The target is a restriction endonuclease from unclassified Eubacteriales, possibly a single domain of it: MDGREFERFCAMLLQKNGFTKVQLTQASGDQGVDILAEKGGVQYAIQCKCYSSDLGNTPVQEVNAGRMIYGRHVGVVMTNRYFTRGAKEAAAQTNVLLWDRDTMKDFMRNI

The starting binder is an antibody Fv, numbered sequentially along each chain: VH: EVKLVESEGGLVQPGSSMKFSCTASGFNIDGYIMAWVRQVPGKGLEWVANIYPFVDLEDYLDSLKSRFIISRDNAKNILYLQMSSLKSEDTATYYCARYDLLGLLNYWGQGTTLTVSS VL: DIVMTQSQKFMSTSVGDRVSVTCKASQNVGNNLAWYQQKPGQSPKALIYSASKRHSGVPDRFTGSGSGTDFTLTINNVQSEDLAYFCQQTRRRKPTFGGGTKLEIK

Modelled complex:
Amino acid sequence: MDGREFERFCAMLLQKNGFTKVQLTQASGDQGVDILAEKGGVQYAIQCKCYSSDLGNTPVQEVNAGRMIYGRHVGVVMTNRYFTRGAKEAAAQTNVLLWDRDTMKDFMRNI
Amino acid sequence: EVKLVESEGGLVQPGSSMKFSCTASGFNIDGYIMAWVRQVPGKGLEWVANIYPFVDLEDYLDSLKSRFIISRDNAKNILYLQMSSLKSEDTATYYCARYDLLGLLNYWGQGTTLTVSS
Amino acid sequence: DIVMTQSQKFMSTSVGDRVSVTCKASQNVGNNLAWYQQKPGQSPKALIYSASKRHSGVPDRFTGSGSGTDFTLTINNVQSEDLAYFCQQTRRRKPTFGGGTKLEIK
Repeated sequence: MDGREFERFCAMLLQKNGFTKVQLTQASGDQGVDILAEKGGVQYAIQCKCYSSDLGNTPVQEVNAGRMIYGRHVGVVMTNRYFTRGAKEAAAQTNVLLWDRDTMKDFMRNI
Repeated sequence: EVKLVESEGGLVQPGSSMKFSCTASGFNIDGYIMAWVRQVPGKGLEWVANIYPFVDLEDYLDSLKSRFIISRDNAKNILYLQMSSLKSEDTATYYCARYDLLGLLNYWGQGTTLTVSS
Repeated sequence: DIVMTQSQKFMSTSVGDRVSVTCKASQNVGNNLAWYQQKPGQSPKALIYSASKRHSGVPDRFTGSGSGTDFTLTINNVQSEDLAYFCQQTRRRKPTFGGGTKLEIK
């Protein structure tokens, strides 16, 4: 599975879950942001990670920087895995949400 | 070219078990929602089960949940349907199918027939 | 479960005719409705999604309409190979299908 397939799948999940203006960004080098989306007046910058292990704090730092460059209210790391304590601590100190495997399963229940 | 090929069907007695496989080519099943759908001759389609990519989630038609198991082997690119405690009402053509990214069942195998009869 | 009903099992028609196939949902599905065509001995083929949008490569003689609970597939210029049509709700991830409508070509 390449990362673009995962990103497209995530974009479809967001569309099915009430997000609007869902856009895939250009390939790598887009400031750690894979998807732009909106819901309820909130503008999101989302990084999608399809890994075989749990995610540390690096994606959190990347999407927070990318969120500011794209001028978005909230950053998100979205993954089919879980987050380490370090990732959770980093997110708590920034405007970054962590959408883990359980969150993905909730989104999938609406399709 | 997306291609789905179901294993050979069969005639079995009530109470028997049977397993269908579906070999996929032209795409990797690990990135897509895969499904089994069945059709009784001369009647409509009945969805049987979905298996979802990236997470450990499967859905079943409620009446089949206790007897049917959908699974996949991502390395071999094969989808399975394990059927147990078969009844005459399970007699149908079974299709392996893939959802597209619009959420539409748009890629189907040729179908394989299960007949459950004494 | 959302029950999909196609009240007409068979419809007699002729090549060149215009035919409307109807489908009712037991609950509001918005525009989350698909139509499929099935020829004898073949697997289903997607025609319409989101109630009215034609799938890639589908001729414009196929038109979907409706929303909520009442849906129509209109087939212009019926051809000798237009045989069976099924609706499907796509509102929920556990799909349900209508019983199908078979065109009997005279």

All structures and binding effects are computed rather than measured, and may be mistaken.

## Variant 1: heavy N28T

Heavy N28T replaces a CDR-H1 asparagine that has no persistent contact with the target. Predicted association is on par with that of the parent sequence, which is retained. The threonine only grazes target E5, probably too lightly to matter.

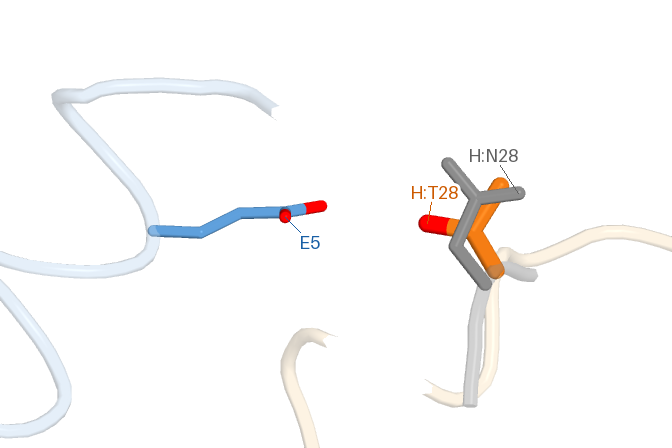
Heavy N28T beside target E5, with the old side chain gray, the new one orange and the target blue. Throughout, dashed lines are the polar contacts of just the one model drawn; the discussion ignores those that don't recur across predictions.

## Variant 2: heavy F54M + L101V

Heavy F54M + L101V alters two loops: F54 in CDR-H2 lies against target M1, F6, F9 and C50, and L101 in CDR-H3 against target R8. Predicted binding is sharply reduced, and the pair is discarded. No reliable pose emerges. Losing an aromatic ring from a hydrophobic cluster is a plausible cause, although the shorter valine may also contribute.

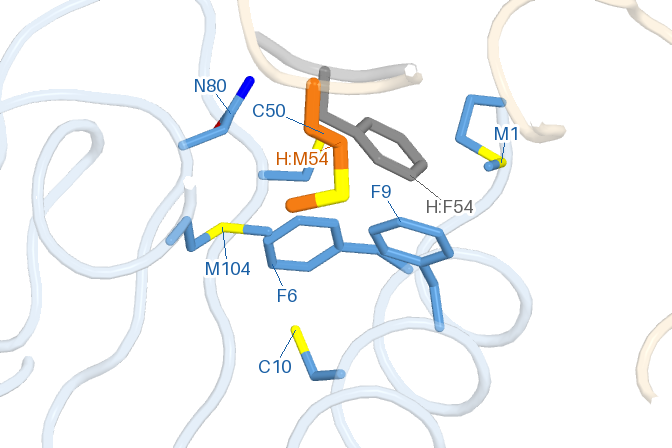
Heavy F54M, overlaid on the parent pose, among target residues including M1, F6, F9 and C50.

## Variant 3: light R91L

Light R91L removes a CDR-L3 arginine that only brushes target N110. With this replacement, the computed verdict is severe impairment, so the parent sequence stands. The variant cannot be placed with confidence, and the arginine's marginal contact does not explain so large a loss.

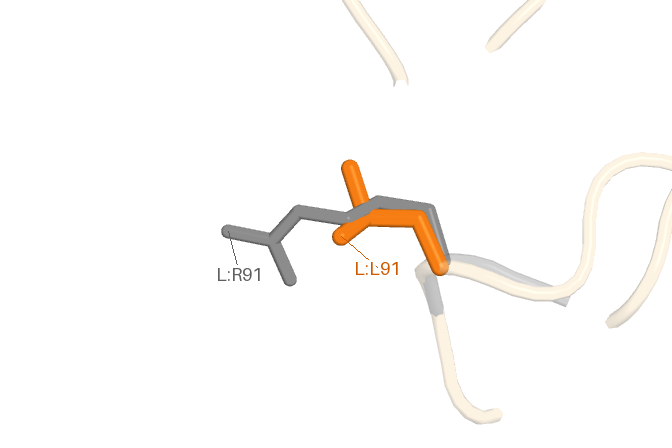
Light R91L, with no target residue near enough to draw.

## Variant 4: heavy V55D + light R91H

Heavy V55D + light R91H changes the same arginine together with a CDR-H2 valine that rests on target R101 and K105. Binding is predicted to be greatly weakened, and neither replacement is kept. The bound geometry is uncertain. Aspartate might seem suited to two basic neighbours, but valine probably engages their aliphatic stems; its loss cannot be separated here from the light-chain change.

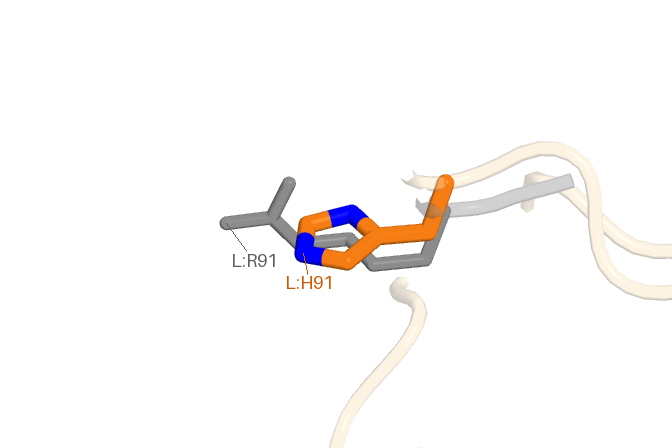
Light R91H, overlaid on the parent pose, with no target residue within drawing range.

## Variant 5: heavy V55P

Heavy V55P changes only the valine against target R101 and K105. The model suggests that affinity is lower than before, and valine stays. No dependable pose is available, but proline restricts the backbone and lacks an amide hydrogen, so it may distort CDR-H2.

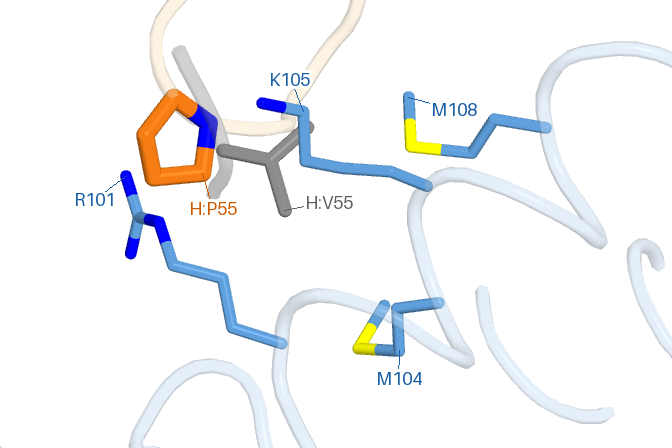
Heavy V55P, overlaid on the parent pose, near target R101, M104, K105 and M108.

## Variant 6: light R93A

Light R93A truncates a CDR-L3 arginine that contacts target M108, R109 and I111 and hydrogen-bonds to the backbones of the latter two. The variant is predicted to bind more tightly and becomes the parent sequence. Alanine keeps both the packing and the main-chain hydrogen bond with target I111. The other contacts appear dispensable, perhaps because they require holding a flexible, positive side chain beside target R109.

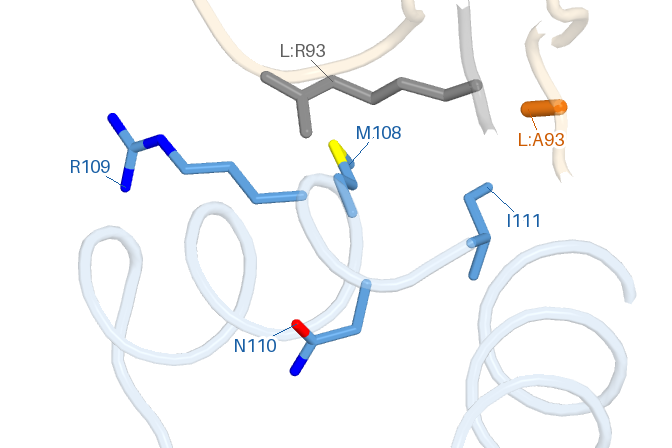
Light R93A beside target M108, R109, N110 and I111.

## Variant 7: heavy Y52A + L101F

Heavy Y52A + L101F shrinks a CDR-H2 tyrosine touching target M108 and enlarges the leucine now touching target R8 and M12. Modelled association matches that of the parent sequence, which remains in place.

Heavy A52 still reaches target M108, while heavy F101 meets target R8 and F9. Contact with M108 is gained by heavy I33 and lost by heavy V55, and light T90 loses a backbone hydrogen bond to target K16. These gains and losses may cancel.

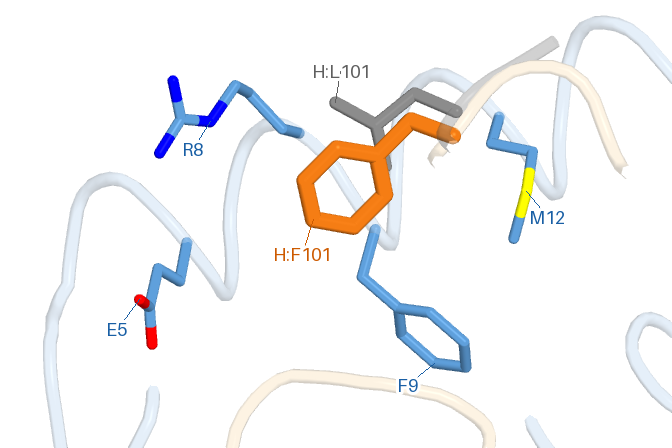
Heavy L101F near target E5, R8, F9 and M12.

## Variant 8: heavy P53F

Heavy P53F replaces the CDR-H2 proline that sits against target F9. Binding is strongly reduced in the prediction, and proline is retained. The complex has no trustworthy pose. The larger ring may not fit, or proline may be needed to shape the turn that presents heavy F54.

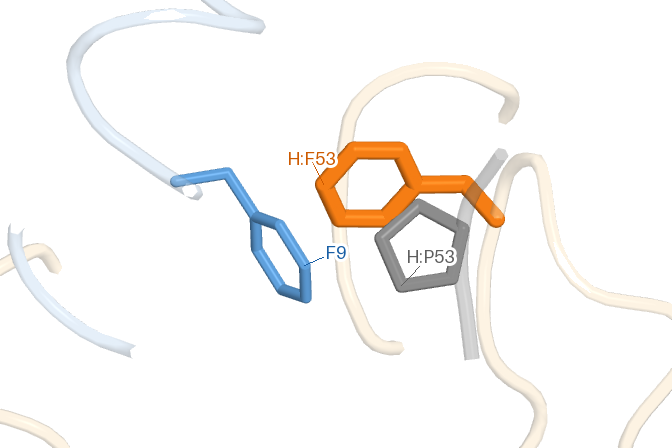
Heavy P53F, overlaid on the parent pose, beside target F9.

## Variant 9: heavy D30L

Heavy D30L removes a CDR-H1 negative charge close to the similarly charged target E5. The expected result for binding is no change, and the replacement is not carried forward. Leucine contacts target M1, but neither this nor relief of the repulsion seems to count for much.

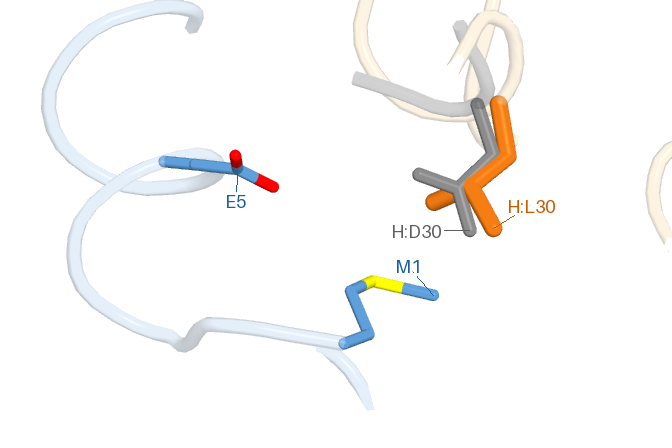
Heavy D30L near target M1 and E5.

## Variant 10: heavy G31S + light R92K

Heavy G31S + light R92K replaces a CDR-H1 glycine that skims target F9 and a CDR-L3 arginine hydrogen-bonded to the backbone of target N110. The prediction is improved binding, and both replacements enter the parent sequence.

Serine lies against target E5 and hydrogen-bonds to it, whereas lysine only grazes target I111. Heavy I33 gains contact with target I111 and light A93 with target R109, while light T90 loses its bond to target K16. The new polar contact could explain the gain, but neither replacement is tested alone.

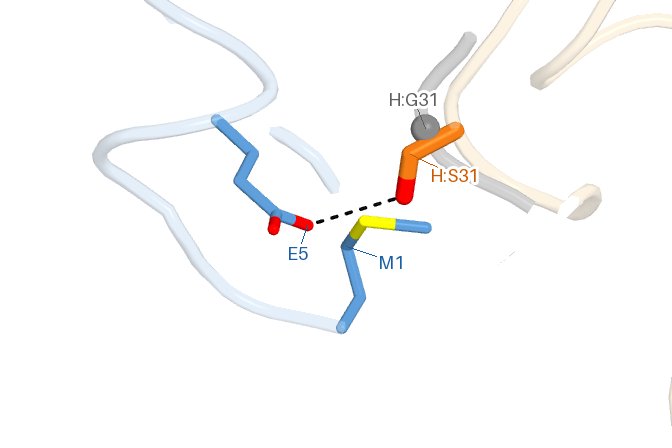
Heavy G31S near target M1 and E5.

## Variant 11: heavy F54Y + V55T

Heavy F54Y + V55T introduces two hydroxyls into CDR-H2, where F54 contacts target M1, F6, F9 and C50 and bonds through its backbone to N80, and V55 contacts target R101, K105 and M108. The model places affinity below that of the parent sequence, and the pair is dropped.

Those contacts nevertheless persist. Tyrosine adds packing with target N80 and a hydrogen bond to the target F6 backbone, and both new residues bond through their backbones to target R101. The cost of stripping water from hydroxyls in largely nonpolar surroundings may outweigh the added bonds.

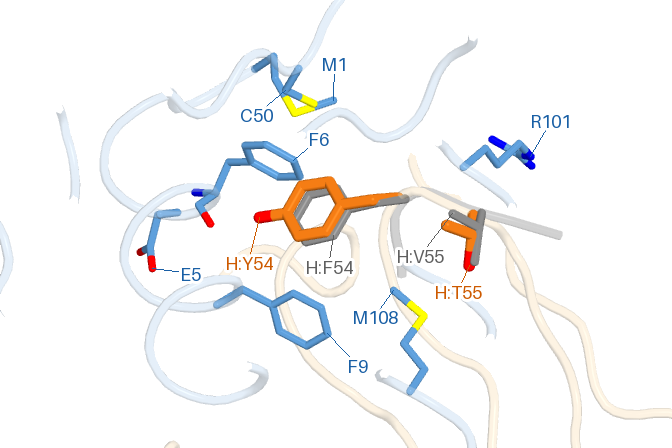
Heavy F54Y + V55T among target M1, E5, F6, F9, C50, R101 and M108.

## Variant 12: heavy V55S + L57G

Heavy V55S + L57G trims two CDR-H2 side chains that together cover target R101, K105, M108 and R109. The variant is expected to bind far more loosely and is set aside. Its placement is unresolved, but the pair plausibly removes much of the nonpolar surface that meets this target helix.

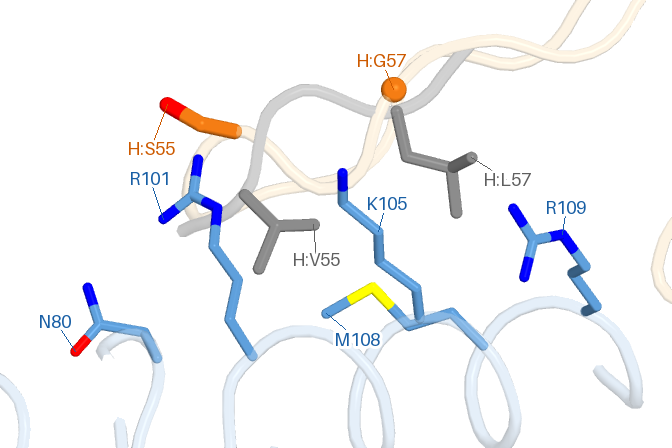
Heavy V55S + L57G, overlaid on the parent pose, near target N80, R101, K105, M108 and R109.

## Variant 13: heavy V55E

Heavy V55E puts an acid in place of the valine against target R101, K105 and M108. Predicted association is strongly disfavored relative to the parent sequence, which is kept. No convincing pose results. Together with the earlier replacements, this suggests that the site prefers a compact nonpolar side chain on an undistorted backbone, despite the positive charges nearby.

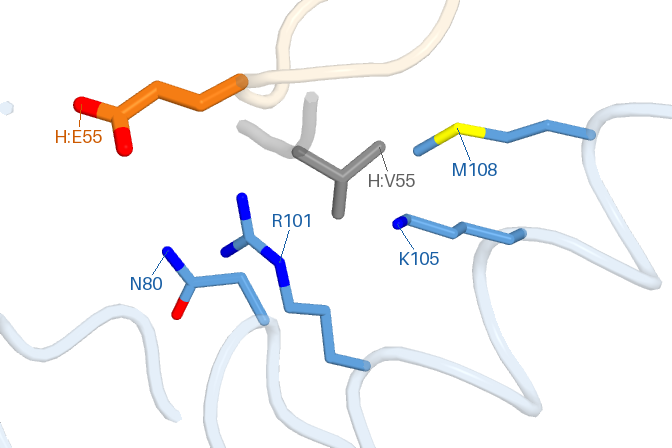
Heavy V55E, overlaid on the parent pose, near target N80, R101, K105 and M108.

## Variant 14: heavy G103L + L105F

Heavy G103L + L105F enlarges two CDR-H3 residues: G103 scarcely reaches target M12 and K16, and L105 has no stable target contact. Predicted binding is greatly improved, and the variant becomes the parent sequence.

Heavy L103 now rests against target K16, heavy L101 gains contacts with target F9 and M12, and light T90 recovers its backbone bond to K16. The contacts of heavy I33 with target I111 and light A93 with target R109 disappear. Leucine may fill a gap and stiffen the loop. Heavy F105 makes no lasting target contact but could support the loop indirectly, so the credit belongs to the pair.

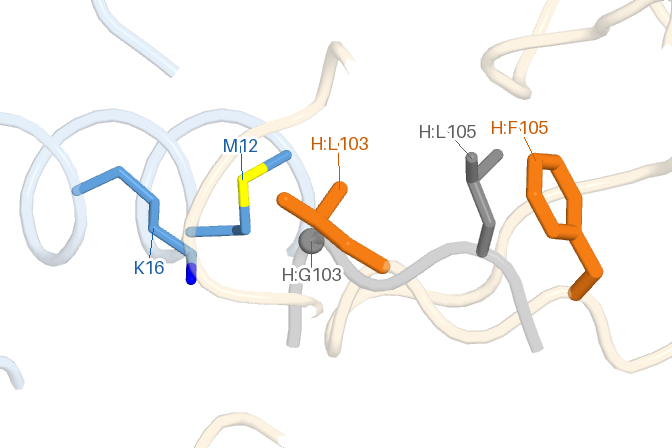
Heavy G103L + L105F with target M12 and K16.

## Variant 15: heavy Y52F + light R91L

Heavy Y52F + light R91L changes the tyrosine against target M108 and I111 and the arginine whose backbone now bonds to target K16. The computed verdict is no appreciable change in binding, and the parent sequence stands.

Both positions keep these contacts, which apparently need neither the hydroxyl nor the arginine side chain, although light A93 loses its main-chain bond to target I111. Light R91L is strongly disfavored in variant 3, so its effect seems to depend on the surrounding sequence.

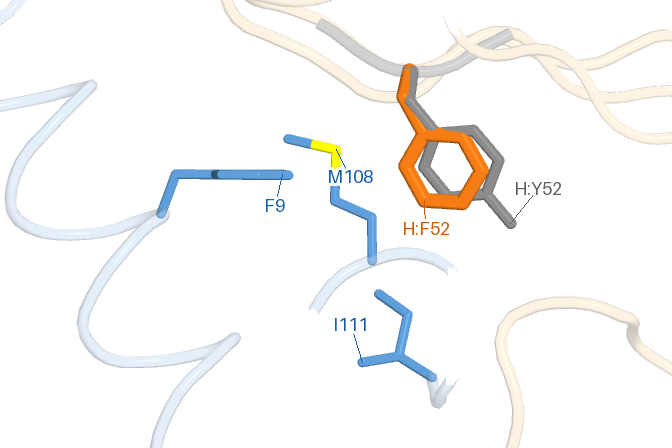
Heavy Y52F near target F9, M108 and I111.

## Variant 16: light N32Q + K94R

Light N32Q + K94R makes conservative changes to a CDR-L1 asparagine at the edge of target K16 and a CDR-L3 lysine that brushes target I111. Binding is predicted to be essentially unchanged, and neither is adopted. The longer glutamine hydrogen-bonds to K16, while arginine remains marginal at I111. The new bond may merely replace one made with water.

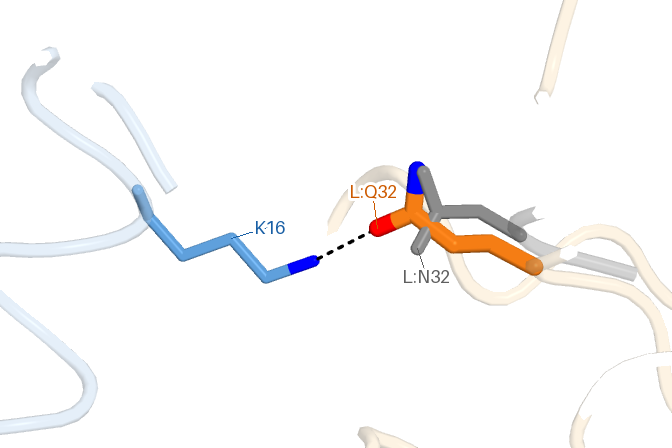
Light N32Q beside target K16.

## The resulting design and the target's preferences

The best design carries heavy G31S + G103L + L105F and light R92K + R93A, and is predicted to bind far better than the starting Fv: VH: EVKLVESEGGLVQPGSSMKFSCTASGFNIDSYIMAWVRQVPGKGLEWVANIYPFVDLEDYLDSLKSRFIISRDNAKNILYLQMSSLKSEDTATYYCARYDLLLLFNYWGQGTTLTVSS VL: DIVMTQSQKFMSTSVGDRVSVTCKASQNVGNNLAWYQQKPGQSPKALIYSASKRHSGVPDRFTGSGSGTDFTLTINNVQSEDLAYFCQQTRKAKPTFGGGTKLEIK

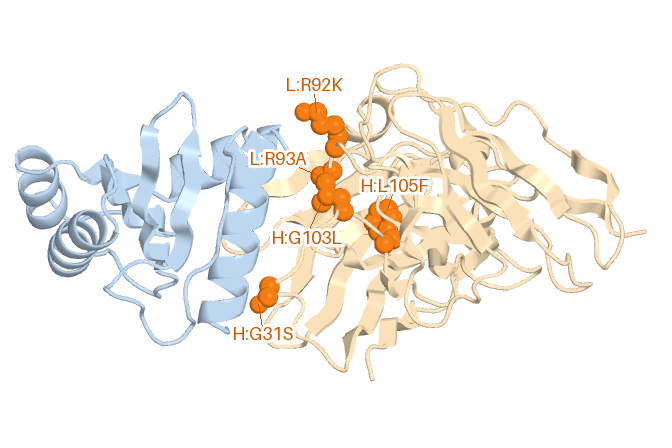
The final complex, with the target pale blue, the binder pale orange and side chains that differ from the start as orange spheres.

The predictions favor a largely nonpolar interface centred on CDR-H2. Heavy F54 supplies a plain aromatic ring to target M1, F6, F9, C50 and N80, with heavy P53 and I33 also against F9. Aliphatic heavy V55 and L57 cover the target helix from R101 to R109, heavy Y52 offers more tolerant packing nearby, and acidic heavy D56 forms salt bridges with target R101 and K105.

In CDR-H3, the favored arrangement has hydrophobic bulk at heavy 101 and 103, facing target R8, F9, M12 and K16, accompanied by heavy F105. CDR-L3 works largely through its backbone, with light T90 and R91 bonding to target K16 and light A93 to target I111. A small side chain is preferred at light 93, and light K92, which bonds to the target N110 backbone, is favored jointly with heavy S31.

The predictions argue against glutamate or proline at heavy 55, a bulky ring at heavy 53, and combinations that trim heavy 54, 55 and 57 or make them more polar. Replacing light R91 carries a risk that depends on context. Overall, they favor preserving nonpolar fit over adding hydrogen bonds or opposite charges at its expense.